# Mutating a minibinder against a Burkholderia helix-turn-helix protein

The target is a helix-turn-helix domain-containing protein from Burkholderia.

Target sequence: MSAPLRGPDPKAKLVSLRDVLAYNVRAHRVDRLLSQEALGFAAGLDRTFISQVESARVNVSIDNIERLAIALDLDPARLFLRP

Starting binder: HKLSESERRRLALERELRFKRKLLRTAEKRAAEGQEYQKRGKSPSHGGQDASAESLRARERFIRKQRREIRRLERELRSQ

Folding the sequences together gives this model.
């Protein structure tokens, strides 16, 4: 149950890779019932950085993509699948 | 033959436990990495966790909460 957590906008227009990454990070985080703060603790990243990733406002290094995938227990390729 | 309600519950608890154990191990690993960077005087990479006292306390609370939840799930599975 993710009532306190809001999933990604299903109508979002995913133009850039940042948009795709933002969508997938948010979707997988919410599926696992993690707050942005909790994901930050698991990935070793600031909650603010997580927020910026999910808003498609930041360049995310390959190393940080890997941290996110590990924290979410995902193959990193899954973060770039279009819905 | 369909899975019974109790079998579905047991499988769900096992999945949650596996994920929370990985989550805890990863969070502990990342916390140790952050401490190591600070001891060596290195700047954290872009997006690194804030080392303020408030942030460190929040991280510790998260880790303790995950340990408690793991213990709860382990007890629930034993009662199956």
């Amino acid at each position: 149950m993710s009532a306190p957590l809001r999933g990604p906008d299903p109508k979002a227009k995913l133009v850039s890779l940042r948009d795709v990454l933002a969508y997938n990070v948010r979707a997988h985080r919410v599926d696992r019932l993690l707050s942005q703060e909790a994901l930050g603790f698991a990935a070793g990243l600031d909650r603010t950085f997580i927020s910026q990733v999910e808003s498609a406002r930041v360049n995310v290094s390959i190393d940080n993509i890997e941290r996110l995938a590990i924290a979410l227990d995902l193959d990193p390729a899954r973060l770039f699948l279009r819905p | 033959h369909k899975l019974s309600e109790s079998e579905r519950r047991r499988l769900a608890l096992e999945r949650e436990l596996r994920f929370k154990r990985k989550l805890l191990r990863t969070a502990e690993k990342r916390a140790a990495e952050g401490q190591e960077y600070q001891k060596r005087g290195k700047s954290p990479s872009h997006g690194g966790q804030d080392a303020s006292a408030e942030s460190l306390r929040a991280r510790e609370r998260f880790i303790r909460k995950q340990r408690r939840e793991i213990r709860r799930l382990e007890r629930e599975l034993r009662s199956q």

All structures and binding effects here are computed estimates that only experiments could confirm.

## Step 1: T26I

Mutating the binder's first helix with T26I lowered predicted affinity. Threonine had only grazed the target's A42 and I70, and with isoleucine the binder could not be placed reliably. The larger side chain may have lacked room.

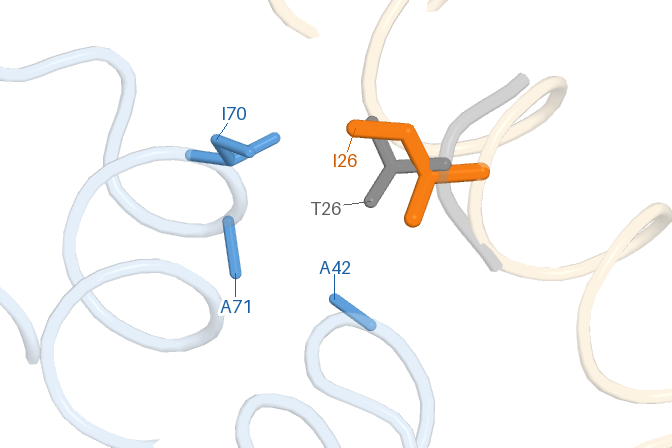
T26I near the target's A42, I70 and A71, with the old side chain gray, the new one orange and target residues blue. These views use one predicted model apiece and draw its polar contacts as dashes; the text goes by what most predictions agree on, which may be fewer bonds.

## Step 2: F19Q and T26V

Together, F19Q and T26V in the first helix underperformed in silico. The binder's F19 had rested against the target's R32 and D73, while T26 lay at the edge of contact. Glutamine removed an aromatic face and valine a hydroxyl, but the uncertain complex implicated neither in particular.

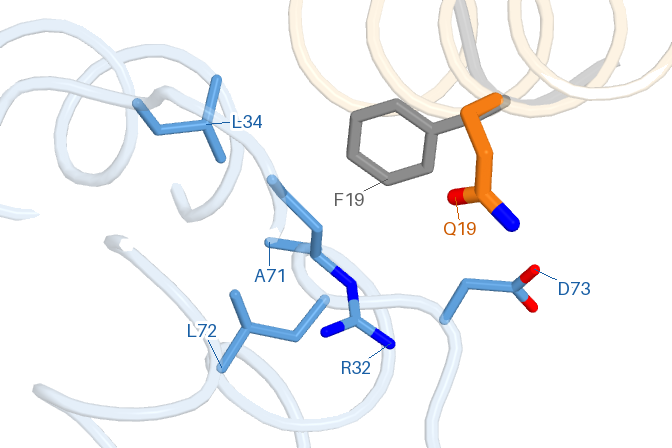
F19Q, overlaid on the earlier pose, near the target's R32, L34 and D73.

## Step 3: A58L

A58L, in the second helix, was expected to hurt. Alanine had sat against the target's F41, and leucine left the binding geometry unresolved. A methyl group permits a close approach to a ring that a longer side chain may obstruct.

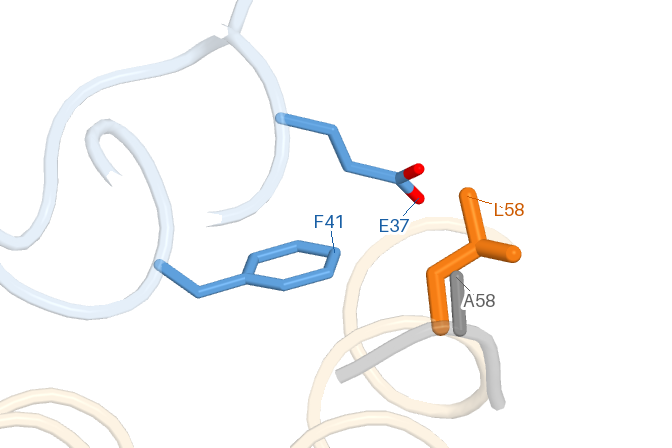
A58L beside the target's E37 and F41.

## Step 4: F62H

Predicted affinity fell with F62H, a turn further along that helix. Phenylalanine had covered the target's A38 and F41, whereas histidine gave no dependable arrangement. Its smaller, more polar ring was probably a poorer match for this hydrophobic patch.

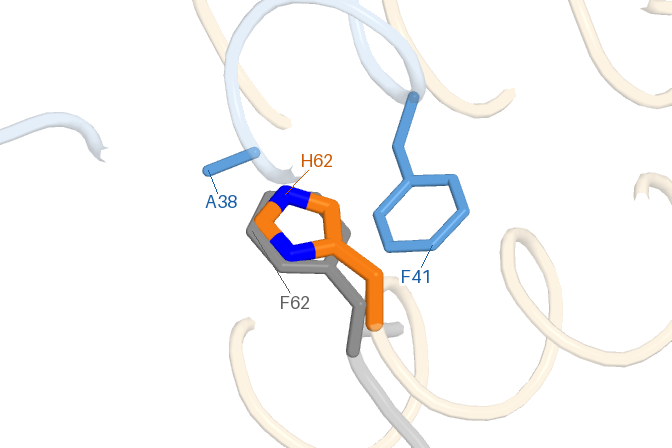
F62H, overlaid on the earlier pose, with the target's A38 and F41.

## Step 5: D50P and S55T

The predicted effect of combining D50P in the binder's loop with S55T in its second helix was negative. The backbone of D50 had hydrogen-bonded to the target's D46, and S55 had brushed the target's F41. Proline restricts the backbone and lacks an amide hydrogen, while threonine adds bulk; either could have contributed to the ill-defined complex.

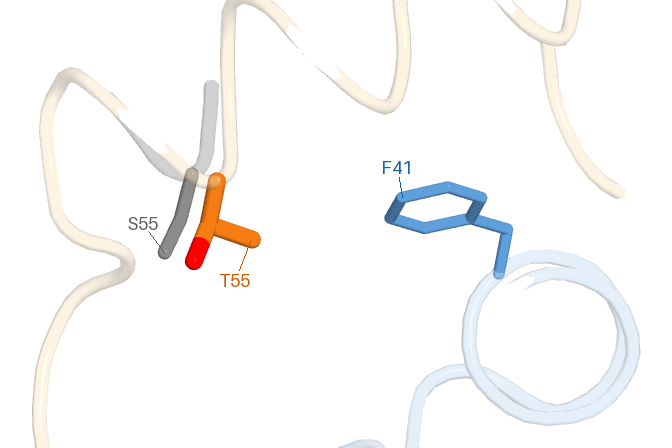
S55T next to the target's F41.

## Step 6: R59V

R59V, in the second helix, underperformed the baseline in silico. Arginine had leaned on the target's F41, and no trustworthy placement emerged with valine. Arginine can lay its long chain and flat, charged tip against an aromatic ring, which valine cannot imitate.

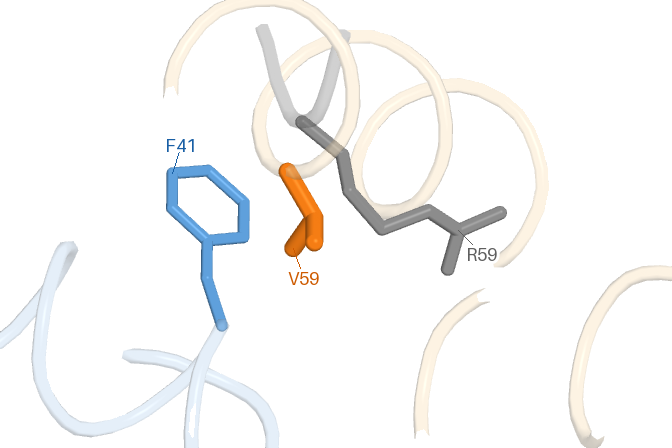
R59V, overlaid on the earlier pose, with the target's F41.

## Step 7: L23A

Predicted affinity was lower with L23A. From the first helix, leucine had reached the target's L34 and A42. Trimming it presumably left a gap between nonpolar surfaces, although the variant's own contacts could not be established.

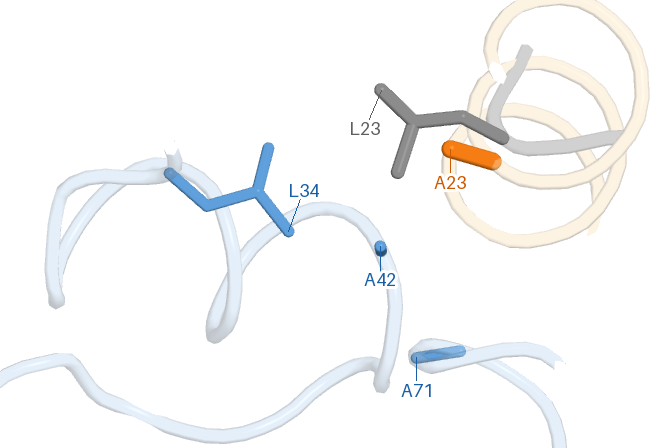
L23A, overlaid on the earlier pose, near the target's L34, A42 and A71.

## Step 8: A27S and E33D

The first-helix pair A27S and E33D was expected to hurt. The binder's A27 had skimmed the target's F41 and A42, and E33 had just reached the target's R67. Serine added polarity and aspartate shortened an acidic side chain, but such faint contacts did not explain why the docking became uncertain.

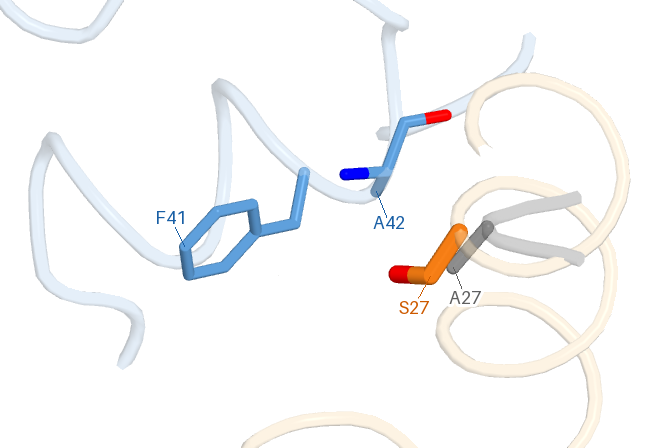
A27S, overlaid on the earlier pose, with the target's F41 and A42.

## Step 9: L23S

L23S also had a negative predicted effect. Leucine's contact with the target's L34 and A42 gave way to an unresolved interface. Alongside L23A, this suggested that the first helix needed a substantial hydrophobic side chain here.

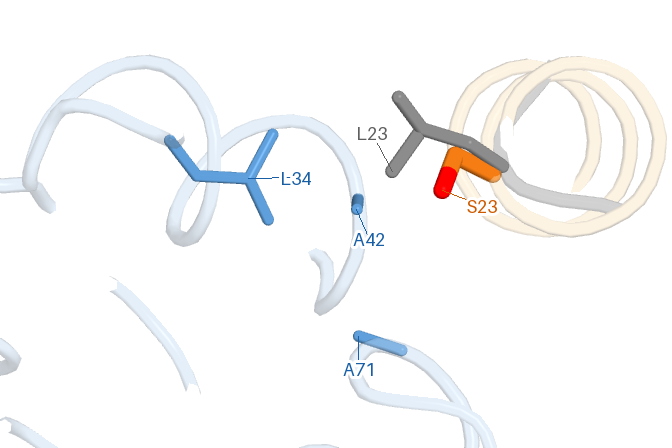
L23S, overlaid on the earlier pose, near the target's L34, A42 and A71.

## Step 10: D50T

With the loop mutation D50T, predicted affinity fell and the binder's position became doubtful. Aspartate had bonded to the target's D46 through its backbone, which threonine could also offer, so that contact did not account for the result. Aspartate may have helped shape the loop.

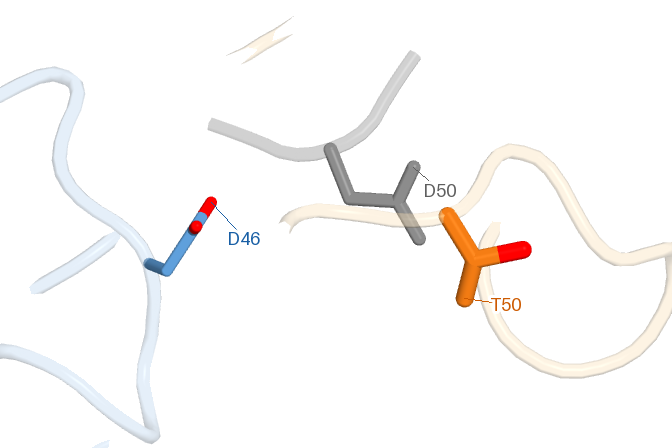
D50T beside the target's D46.

## Step 11: R59L

R59L underperformed in silico, with no reliable complex. Although longer than valine, leucine apparently could not replace arginine against the target's F41 either. Hydrophobicity alone seemed insufficient at this second-helix position.

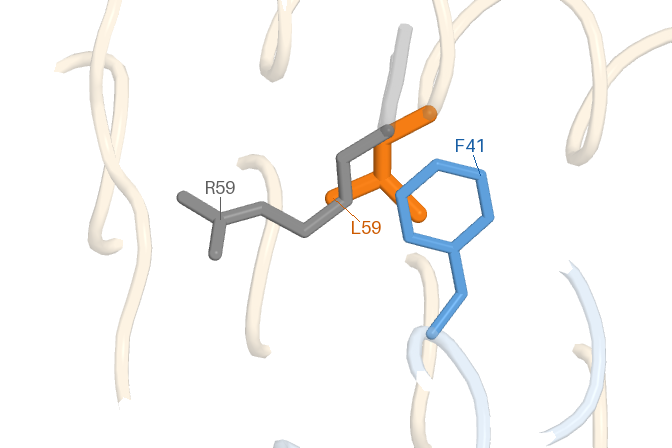
R59L next to the target's F41.

## Step 12: A58F

Predicted affinity was lower for A58F in the second helix. Alanine's contact with the target's F41 was replaced by no discernible ring stacking, as the binder's placement was uncertain. Crowding would explain both this result and A58L.

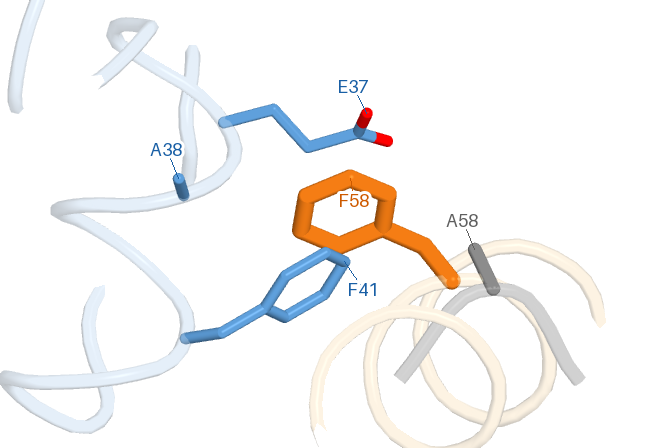
A58F, overlaid on the earlier pose, near the target's E37, A38 and F41.

## Step 13: F19L and L23A

F19L with L23A was expected to hurt. Both shrank first-helix side chains, which had met the target's R32 and D73 and its L34 and A42, respectively, and the resulting complex was poorly defined. Since L23A had lowered predicted affinity alone, the role of F19L remained open.

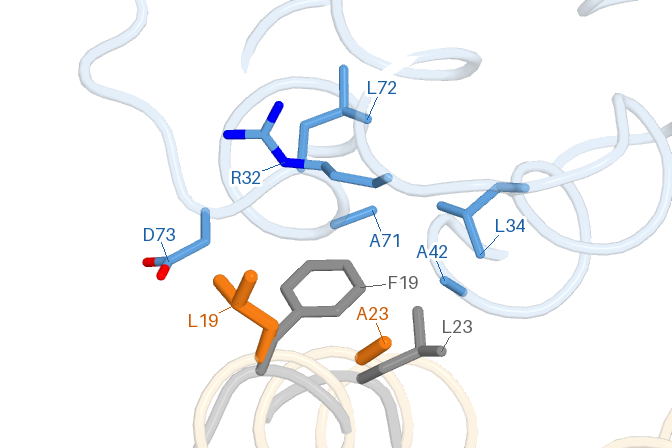
F19L and L23A, overlaid on the earlier pose, near the target's R32, L34, A42 and D73.

## Step 14: E16R and T26S

Predicted affinity rose sharply with E16R and T26S, both in the first helix. Where threonine had grazed the target's A42 and I70, serine hydrogen-bonded to the A42 backbone. Lacking threonine's methyl, it may have fitted more closely, consistent with isoleucine's result. Binder position 16 made no steady contact before or after, though reversing its charge could still have mattered. Neither mutation was tested alone, and both entered the new baseline.

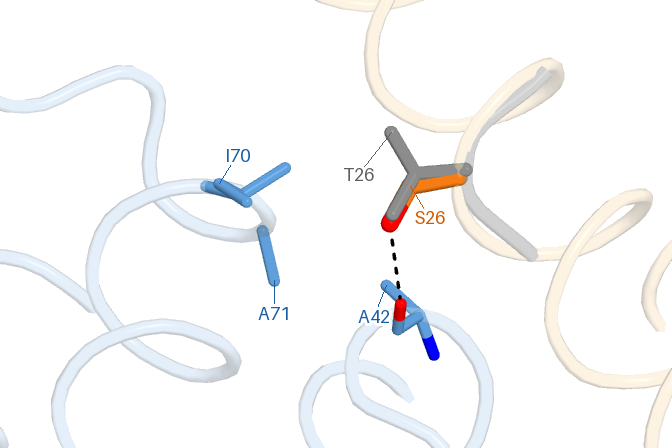
T26S near the target's A42, I70 and A71.

## Step 15: A58F

On the new baseline, A58F had a strongly negative predicted effect. Alanine again sat against the target's F41, and phenylalanine again left the complex unresolved. The first-helix changes had apparently created no extra room on the second helix.

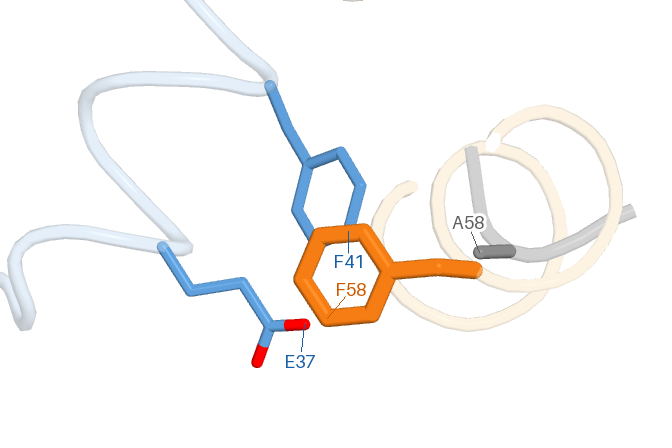
A58F, overlaid on the earlier pose, with the target's E37 and F41.

## Step 16: Q49V

The loop mutation Q49V left predicted affinity essentially unchanged. Glutamine had lain against the target's F41, G44 and L45, with a backbone hydrogen bond to G44. Valine lost that bond and the F41 contact, only brushing the target's G44, L45, N64 and R67.

The loop's other backbone bonds shifted: the target's N64 switched from binder H46 to G47, the target's D46 switched from binder G47 to G48, and binder D50 picked up the target's G44. These exchanges may have offset the losses. The baseline kept glutamine.

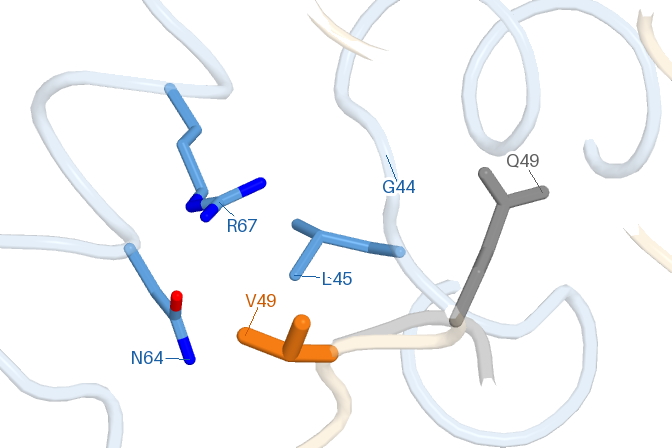
Q49V, with the old binder overlaid on the new pose, near the target's G44, L45, N64 and R67.

## Step 17: H46Y

H46Y, also in the loop, outperformed the baseline in silico. Tyrosine preserved histidine's backbone hydrogen bond to the target's N64, while adding contact with the target's F49 and a hydrogen bond to the backbone of its N59. A longer aromatic side chain tipped with a hydroxyl plausibly served both nonpolar and polar partners. The mutation was carried forward.

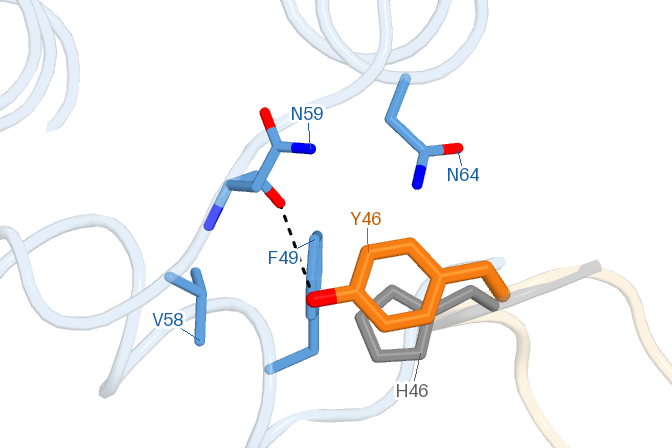
H46Y among the target's F49, V58, N59 and N64.

## Step 18: Q49M

Predicted affinity was higher with Q49M, which was retained. Like glutamine, this loop methionine lay against the target's F41, G44 and L45 and formed a backbone bond with G44, so no new partner explained the gain. Methionine may have suited the nonpolar surface better while keeping the reach that valine lacked.

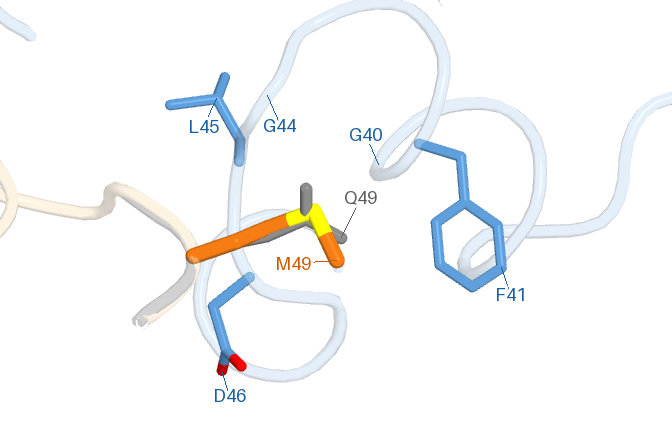
Q49M near the target's F41, G44 and L45.

## What the target wants from a binder

The best design combined E16R, T26S, H46Y and Q49M, and its predicted affinity was far higher than that of the starting binder.

Final binder: HKLSESERRRLALERRLRFKRKLLRSAEKRAAEGQEYQKRGKSPSYGGMDASAESLRARERFIRKQRREIRRLERELRSQ

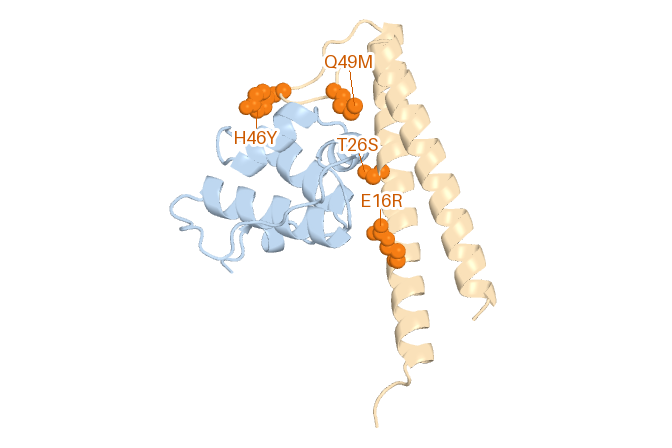
The final complex, with the target pale blue, the binder pale orange and the mutated side chains as orange spheres.

In this confidently modelled complex, binder R16 now touched the target's L33 and hydrogen-bonded to its R32 backbone. Binder F19 met the target's R32, L34, L72 and D73, while binder K22 and E33 formed salt bridges with the target's D73 and R67, respectively.

On the binder's first helix, the predictions favor a sizeable hydrophobic residue at 23 and a small hydrogen-bonding serine at 26, paired with arginine at 16. They also support keeping F19, although it was never mutated alone. In the loop, they favor tyrosine at 46, a long nonpolar methionine at 49 and the original aspartate at 50. On the second helix, they favor surrounding the target's F41 with small A58, long R59 and aromatic F62.

The changes to avoid, according to these predictions, are added bulk at binder positions 26 and 58, a small residue at 23, shorter aliphatic replacements at 59 and a more polar ring at 62.